# Shaping a nanobody against a Nocardia DUF4440 domain-containing protein

Target, the DUF4440 protein sequence: MATTPTTGALHDRLVPLLDAWMAAIVANDAARIGEFMTDDWTMVSENGITSARDFLGFIASGALTHSAMQRVGDPVIQSHGTVAVLTVRVTNTAHYQGKRFDADEWTTDVYVETPQGWRCSLSHITAVATV

Starting binder, a nanobody (VHH): EVQLVESGGGLVQAGGSLRLSCAASGSIGSLNYMGWYRQAPGKQRVVVASIDSGGSTDYSNSVKGRFTISRDNAKNTVYLQMNSLKPEDTAVYYCWLLQWPPREYWGQGTQVTVSS

Predicted structure:
Amino acid sequence: MATTPTTGALHDRLVPLLDAWMAAIVANDAARIGEFMTDDWTMVSENGITSARDFLGFIASGALTHSAMQRVGDPVIQSHGTVAVLTVRVTNTAHYQGKRFDADEWTTDVYVETPQGWRCSLSHITAVATV
Amino acid sequence: EVQLVESGGGLVQAGGSLRLSCAASGSIGSLNYMGWYRQAPGKQRVVVASIDSGGSTDYSNSVKGRFTISRDNAKNTVYLQMNSLKPEDTAVYYCWLLQWPPREYWGQGTQVTVSS
């Protein structure tokens, strides 16, 4: 039986994992990015649901690139057995088909423990309101 | 889902003007581009003009100085003022929306015909 790590121990595991995933995104390495995700990963935004296949395909084709991505502040992590919820504010700079986007978002990532380690199965993003 | 509804196409003599409008409805985020593409018979669809949510514009070289793109963010509507029209501007014009995270939407197209 797999043990359920404490929130503190999980923080020490998941935050470096998130940072490595963000680095892979800024490297625009679709294969490496996918290693952090379950096959059925989705991203939910106000635009609806984006599949892992579509997201990674945009990157592999060069249609979507990221040139910067940074955490803002410390993540909040909630542990629920083999599932963990990581919430953090992230800024990024991306181009899609040559169009620049500078995004500032609250991101909630749901991680699940798999035989290959922790992987993200769901990312939910909410744009930070401008004042 | 987002829907794009175009209007303003038609037949016009060379040297004339037309104004295209495209209203976007549905769940539209604040970080987006709207614009116009066109497709002449037997040709690929190509960009005409785009405008981001902050009002920054970009134009293809073939329309600079003749076409003006603008938008009304309160109505989620983009406009294309087409002046000094030429027969080579004849095409189906498509409204386009790209929003972040990346999702593209296209209108049904509106015919613009410029007679000599």

None of these binders was made or assayed, so all structures and binding effects are predictions. Residues are numbered sequentially along each chain, without an antibody numbering scheme.

## The site

The target offered a hydrophobic surface built from strand residues Leu64, Ala94, Tyr96, Phe101 and Ala103. Polar partners came from its Lys99, Arg100 and Glu105 and from a loop carrying Glu46 and Asn47.

In the binder's CDR3, Trp100 covered much of the hydrophobic surface, Leu98 and two prolines added packing, and Gln99 and Arg103 hydrogen-bonded to target Asn47. From CDR1, Leu31 and Tyr33 both met target Phe101. Each variant was built on, and compared with, the best design so far, called the baseline.

## L98M

In silico, L98M lowered affinity for the target. Leu98 in CDR3 had rested against target Tyr96, Lys99 and Phe101, and methionine kept those partners while adding Gln97. The extra reach did not pay, perhaps because a flexible chain costs more to hold in place than a compact, branched one.

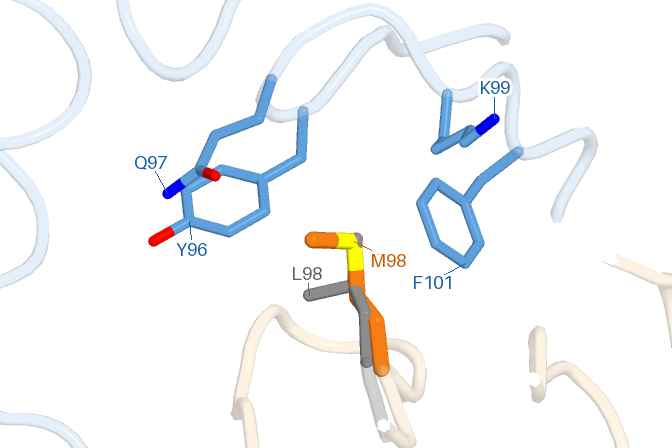
L98M beside target Tyr96, Gln97, Lys99 and Phe101, with the old side chain gray, the new one orange and target residues blue. Dashes in these pictures mark polar contacts in a single prediction; only those that persist from model to model count as bonds in the text.

## L31Y+L98F+R103I

L31Y+L98F+R103I appeared to hurt predicted binding badly. Binder Leu31 and Leu98 had both touched target Phe101, while Arg103 bonded to the backbone of target Asn47 and Ile49. The variant could not be placed reliably, so crowding by the new rings and loss of the arginine's bonds remained only possible causes.

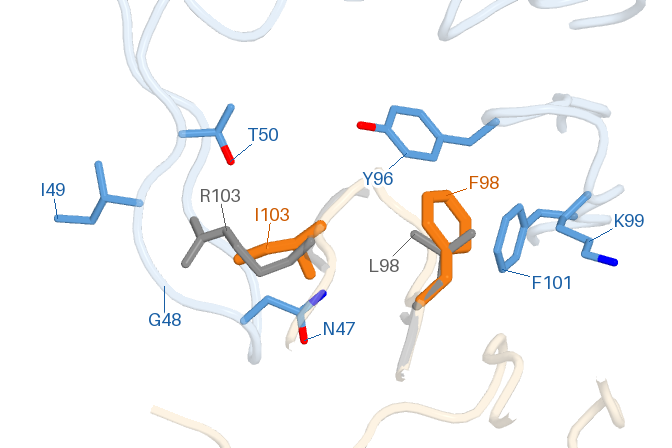
L98F and R103I laid onto the baseline pose, near target Asn47, Ile49, Tyr96 and Phe101.

## Y105I

The Y105I variant was predicted to bind more strongly and became the baseline. Neither tyrosine nor isoleucine at this CDR3 position made a lasting contact with the target, and binder Pro102 lost its packing against target Leu64. The contacts did not explain the gain.

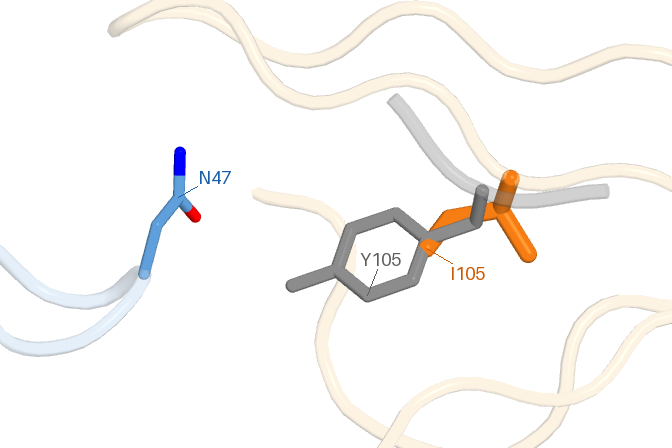
Y105I shown with target Asn47.

## L98W

Next to the baseline, the L98W variant bound worse in the model. The large indole kept target Tyr96 and Phe101 but exchanged Lys99 for the helix residue Phe58, and the binder shifted. Despite some new packing elsewhere, binder Tyr33 lost its hydrogen bond to target Arg100, and Leu31 left target Ala103. Making room for the ring probably pulled CDR1 out of position.

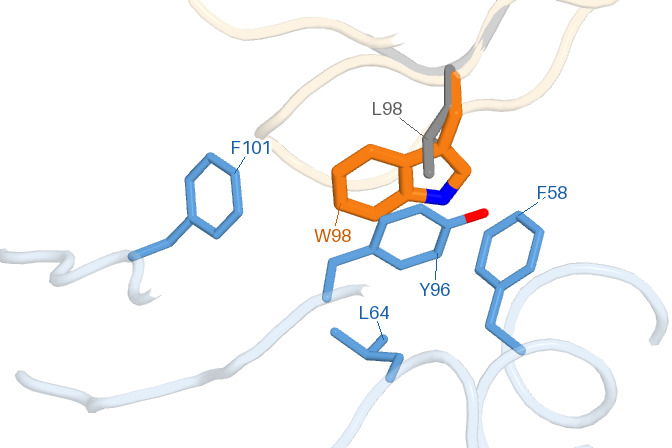
L98W among target Phe58, Leu64, Tyr96 and Phe101, with the old binder laid onto the new pose.

## G29L+Y33A+W96Y

G29L+Y33A+W96Y yielded a binder expected to grip far less firmly. In the baseline, Gly29 grazed target Glu46, Tyr33 lay along target Lys99 to Phe101, and Trp96 in CDR3 leaned on target Lys99. No dependable complex emerged. Alanine removed both a packing ring and a hydroxyl, a plausible cost that could not be separated from the other mutations.

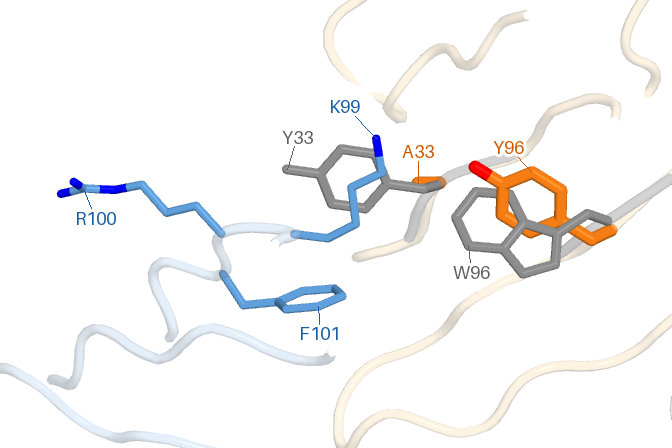
Y33A and W96Y laid onto the baseline pose, beside target Lys99, Arg100 and Phe101.

## Y33F

The Y33F variant's computed binding fell short of the baseline. Phenylalanine in CDR1 still packed against target Lys99 and Phe101 but, lacking a hydroxyl, gave up the bond to the Arg100 backbone. Other packing rearranged, with binder Leu31 leaving target Phe101. Since only the hydroxyl was removed, the result suggested that it helped anchor CDR1 to this strand.

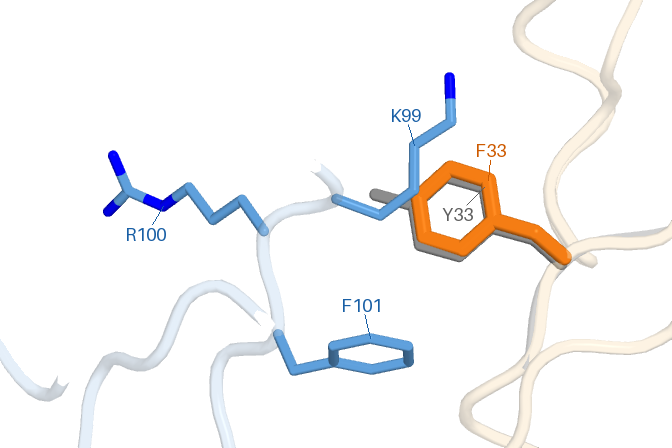
Y33F beside target Lys99, Arg100 and Phe101.

## Y33F+L98I+E104I

In silico, Y33F+L98I+E104I sharply lowered affinity. Besides removing the CDR1 hydroxyl, it moved the branch point of binder residue 98 and took the charge from Glu104, both neighbors of target Tyr96. The binding geometry was too uncertain to show what the isoleucines did.

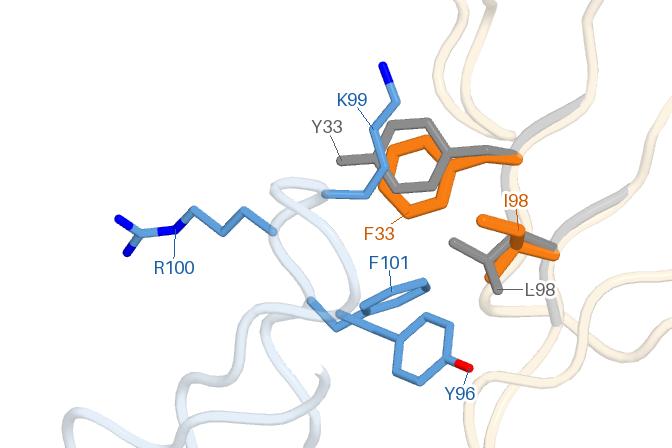
Y33F and L98I laid onto the baseline pose, with target Tyr96, Lys99, Arg100 and Phe101.

## Y33R+L98M+Q99G

Y33R+L98M+Q99G looked very damaging to modelled binding, and no trustworthy pose was found. Arginine put a positive charge where binder Tyr33 had met target Lys99 and Arg100, which may have caused repulsion. Glycine removed the CDR3 side chain bonded to target Asn47, and L98M had already been unfavorable alone.

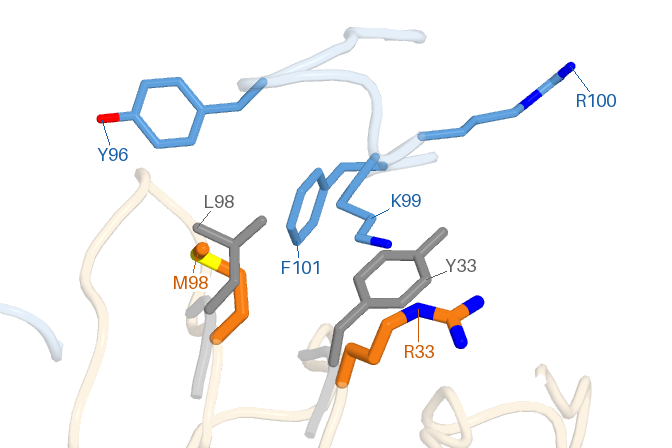
L98M and Y33R with target Tyr96, Lys99, Arg100 and Phe101.

## I28R+L98F+R103A

The I28R+L98F+R103A variant was predicted to bind much less strongly. Position 28 in CDR1 had no steady partner before or after. Binder Phe98 kept target Tyr96 and Phe101 but lost Lys99, and alanine could not replace the arginine's bond to target Asn47. The binder moved, losing Leu31's packing and Tyr33's hydrogen bond. This resembled L98W, although the ring's effect was not isolated here.

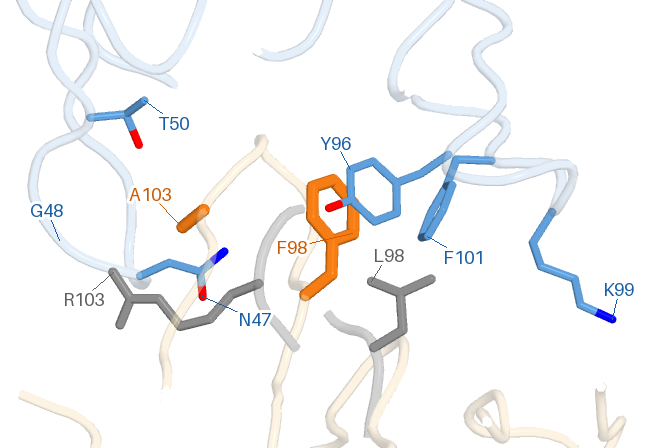
L98F and R103A with target Asn47, Thr50, Tyr96, Lys99 and Phe101.

## Q99R

Next to the baseline, the Q99R variant bound about equally well in the model and was not kept. Like glutamine, arginine at this CDR3 position packed against and hydrogen-bonded to target Asn47, though binder Leu31 lost touch with target Phe101. Either long, polar side chain apparently served.

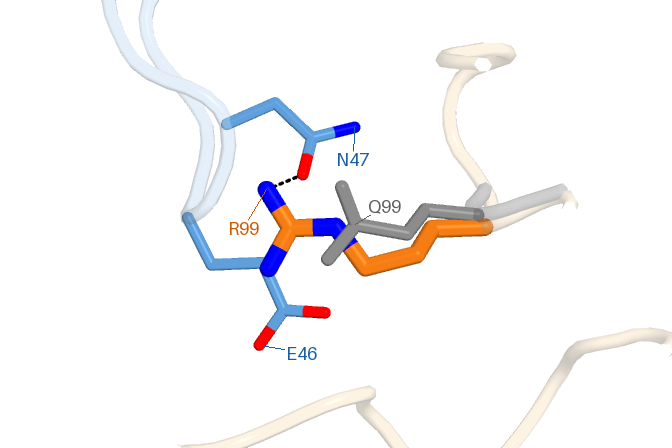
Q99R beside target Glu46 and Asn47.

## L31R+P102D

L31R+P102D yielded a binder with a far weaker predicted grip. Arg31 kept target Phe101 and formed a salt bridge with Glu105. Where binder Pro102 had packed against target Tyr96, aspartate bonded to that residue through its own backbone and also reached target Thr50 and Phe58. However, binder Trp100 lost target Leu64, Ala94 and Ala103. The new polar bonds probably could not repay that loss of hydrophobic burial.

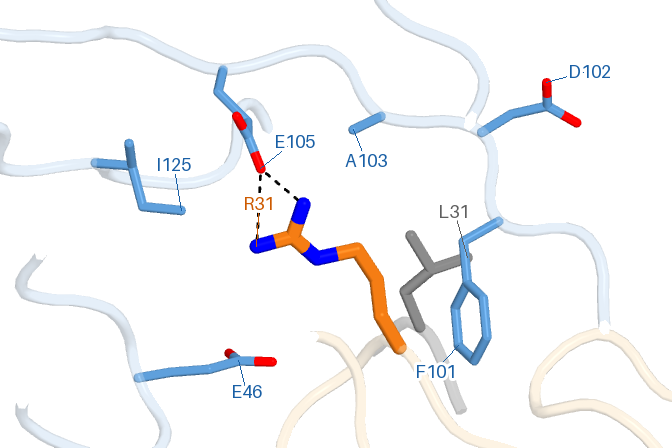
L31R with target Glu46, Phe101, Ala103 and Glu105.

## N32L+I105Y

The N32L+I105Y variant's computed binding fell far below the baseline. Asn32 in CDR1 had brushed target Phe101, whereas leucine, in a shifted pose, only skimmed target Ala20 and Arg32, outside the original site. Binder Pro101 also lost target Ile125. Restoring Tyr105 added no stable contact and undid an earlier gain, so leucine could not take all the blame.

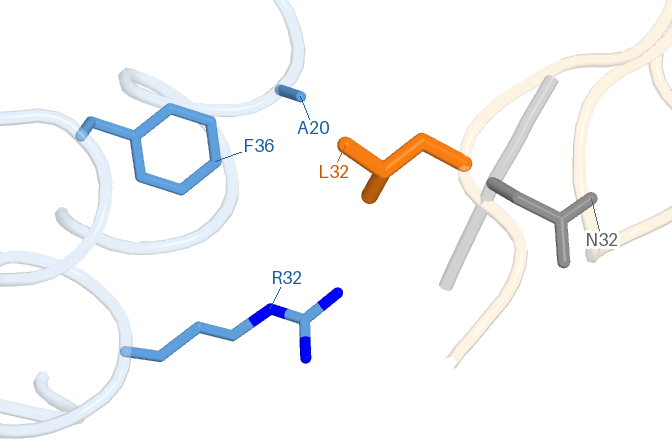
N32L near target Ala20, Arg32 and Phe36, with the old binder laid onto the new pose.

## G29K

In silico, G29K reduced affinity. Glycine in CDR1 had scarcely reached target Glu46, while lysine packed against it and hydrogen-bonded to Asn47. Binder Gln99 and the Trp100 backbone then lost their own bonds to target Asn47. Lysine seemed to compete with CDR3 for the same partner.

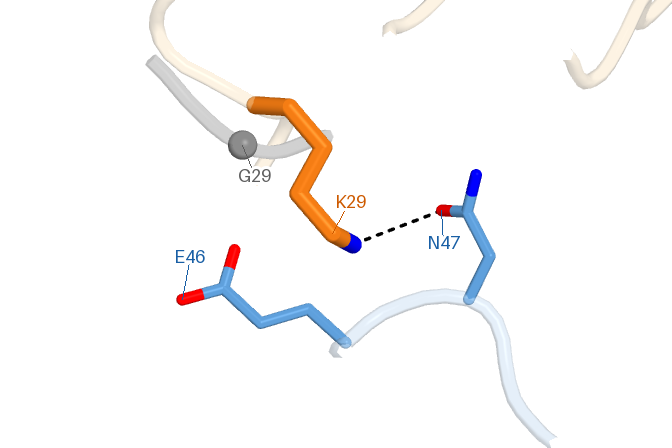
G29K beside target Glu46 and Asn47.

## W100Y

W100Y appeared roughly neutral for predicted binding, so tryptophan stayed. Tyrosine preserved the backbone bond to target Asn47 and the packing against Leu64, Ala94, Phe101 and Ala103. It traded a hydrogen bond to target Glu105 for bonds to His66 and Asn92. Aromatic coverage by this CDR3 residue probably mattered more than its particular polar partner.

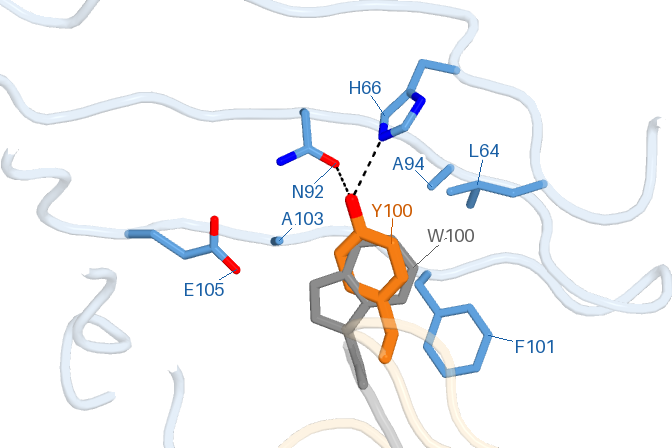
W100Y among target Leu64, His66, Asn92, Ala94, Phe101, Ala103 and Glu105.

## D58Y+E104K

The D58Y+E104K variant was expected to bind far less strongly. Asp58 in CDR2 had lightly touched target Lys99, and Glu104 in CDR3 had rested on target Tyr96. Removing two acids and adding a base may have disfavored approach to target Lys99 and Arg100, but without a credible pose this remained conjecture.

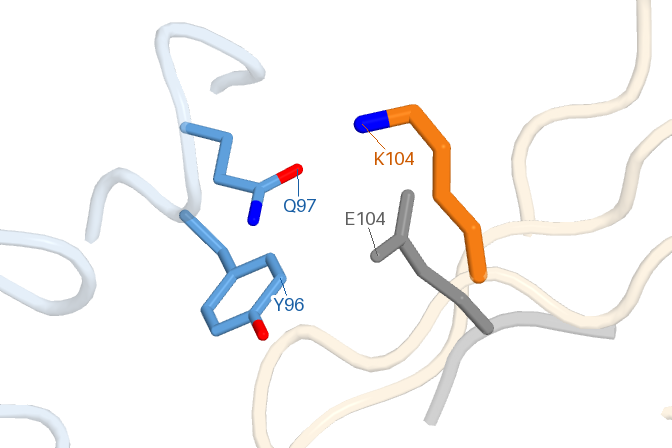
E104K laid onto the baseline pose, near target Tyr96 and Gln97.

## P101L+P102M

Next to the baseline, the P101L+P102M variant bound better in the model, and both CDR3 mutations were carried forward. Pro101 had packed against target Met43, Ser45 and Ile125, whereas leucine, in a shifted pose, met target Phe58, Leu64 and Tyr96. Met102 exchanged proline's packing on target Tyr96 for a backbone hydrogen bond and lay against target Asn47.

Binder Ser30 and Leu31 gained bonds to target Glu46, although Gln99 lost its bond to target Asn47 and Leu98 left target Phe101. Replacing proline frees the backbone and restores an amide hydrogen, which may have let the loop settle onto the hydrophobic patch. Neither mutation was tried alone.

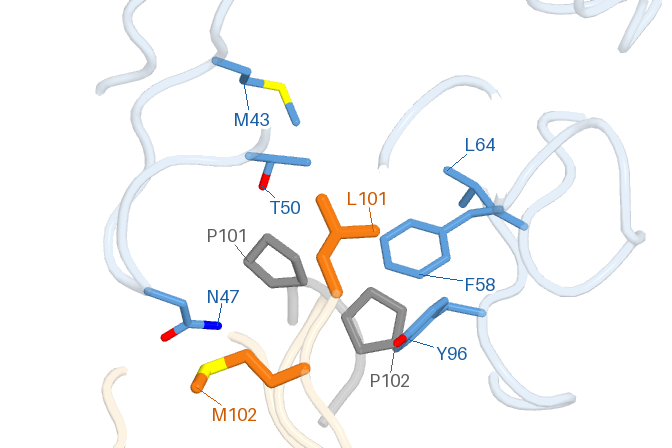
P101L and P102M with target Met43, Asn47, Phe58, Leu64 and Tyr96, the old binder laid onto the new pose.

## G29R+L31R+M102L

G29R+L31R+M102L yielded a binder predicted to grip more firmly, and it became the baseline. Where glycine had made only glancing contact, Arg29 packed against target Glu46 and bonded to its backbone. Arg31 exchanged leucine's contacts with target Glu46 for packing on Phe101 and a salt bridge to Glu105. Binder Leu102 kept methionine's contacts, and Leu98 regained target Phe101.

The arginines plausibly suited this acidic part of the site, though the credit belonged to the set. The same salt bridge had formed in the unfavorable L31R+P102D variant, so it was no guarantee of a gain.

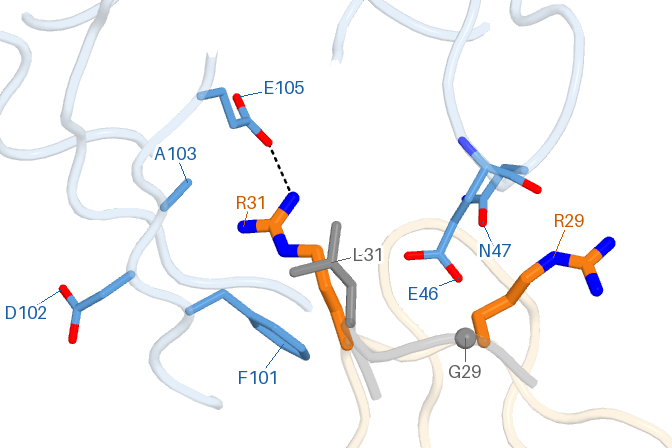
L31R and G29R with target Glu46, Asn47, Phe101 and Glu105.

## R31W+N32F+L101I

The R31W+N32F+L101I variant's computed binding greatly underperformed the baseline. Trp31 lost the salt bridge and merely grazed target Arg100, while binder Phe32 found no steady partner. Ile101 kept target Leu64 and Tyr96 but traded Phe58 for Phe101 and a backbone bond to Asn47. As the pose moved, binder Arg29 and Ser30 lost contacts with target Glu46, suggesting that new CDR3 packing could not offset a loosened CDR1.

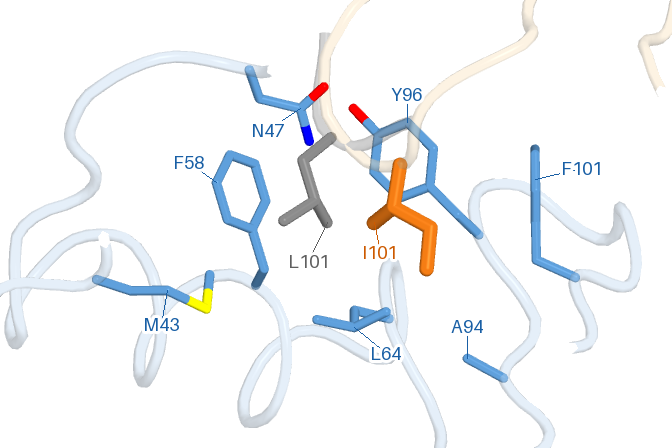
L101I among target Asn47, Phe58, Leu64, Tyr96 and Phe101.

## The resulting design

The best design carried G29R+L31R+P101L+P102L+Y105I. It was predicted to bind far better than the starting nanobody, with a confidently modelled interface.

Final sequence: EVQLVESGGGLVQAGGSLRLSCAASGSIRSRNYMGWYRQAPGKQRVVVASIDSGGSTDYSNSVKGRFTISRDNAKNTVYLQMNSLKPEDTAVYYCWLLQWLLREIWGQGTQVTVSS

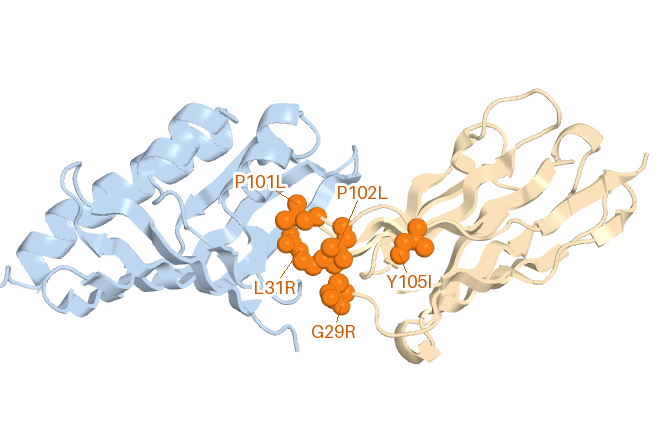
The final complex, with the target pale blue, the binder pale orange and side chains that differ from the start as orange spheres.

## What this target wanted

The predictions favored a hydrophobic CDR3. An aromatic residue at binder position 100, tryptophan or tyrosine in the setting where they were compared, covered target Leu64, Ala94 and Phe101. Leucine suited position 98, and replacing both prolines brought Leu101 against target Phe58, Leu64 and Tyr96, with methionine or leucine at 102 supplying a backbone bond. Isoleucine at binder position 105 was favored for no evident structural reason.

Around that core, the predictions favored polar anchors: binder Arg29 and Ser30 on target Glu46, Arg31 on target Glu105, and the Tyr33 hydroxyl on the target Arg100 backbone. Binder Ser50 and Trp96 held target Lys99.

They disfavored methionine or tryptophan at binder position 98, loss of the Tyr33 hydroxyl, and new polar contacts gained at the expense of Trp100's packing or backbone bond. Combinations that put aromatic rings at position 31 or replaced Asn32, Arg103 or Glu104 also fared poorly, though those mutations were never isolated.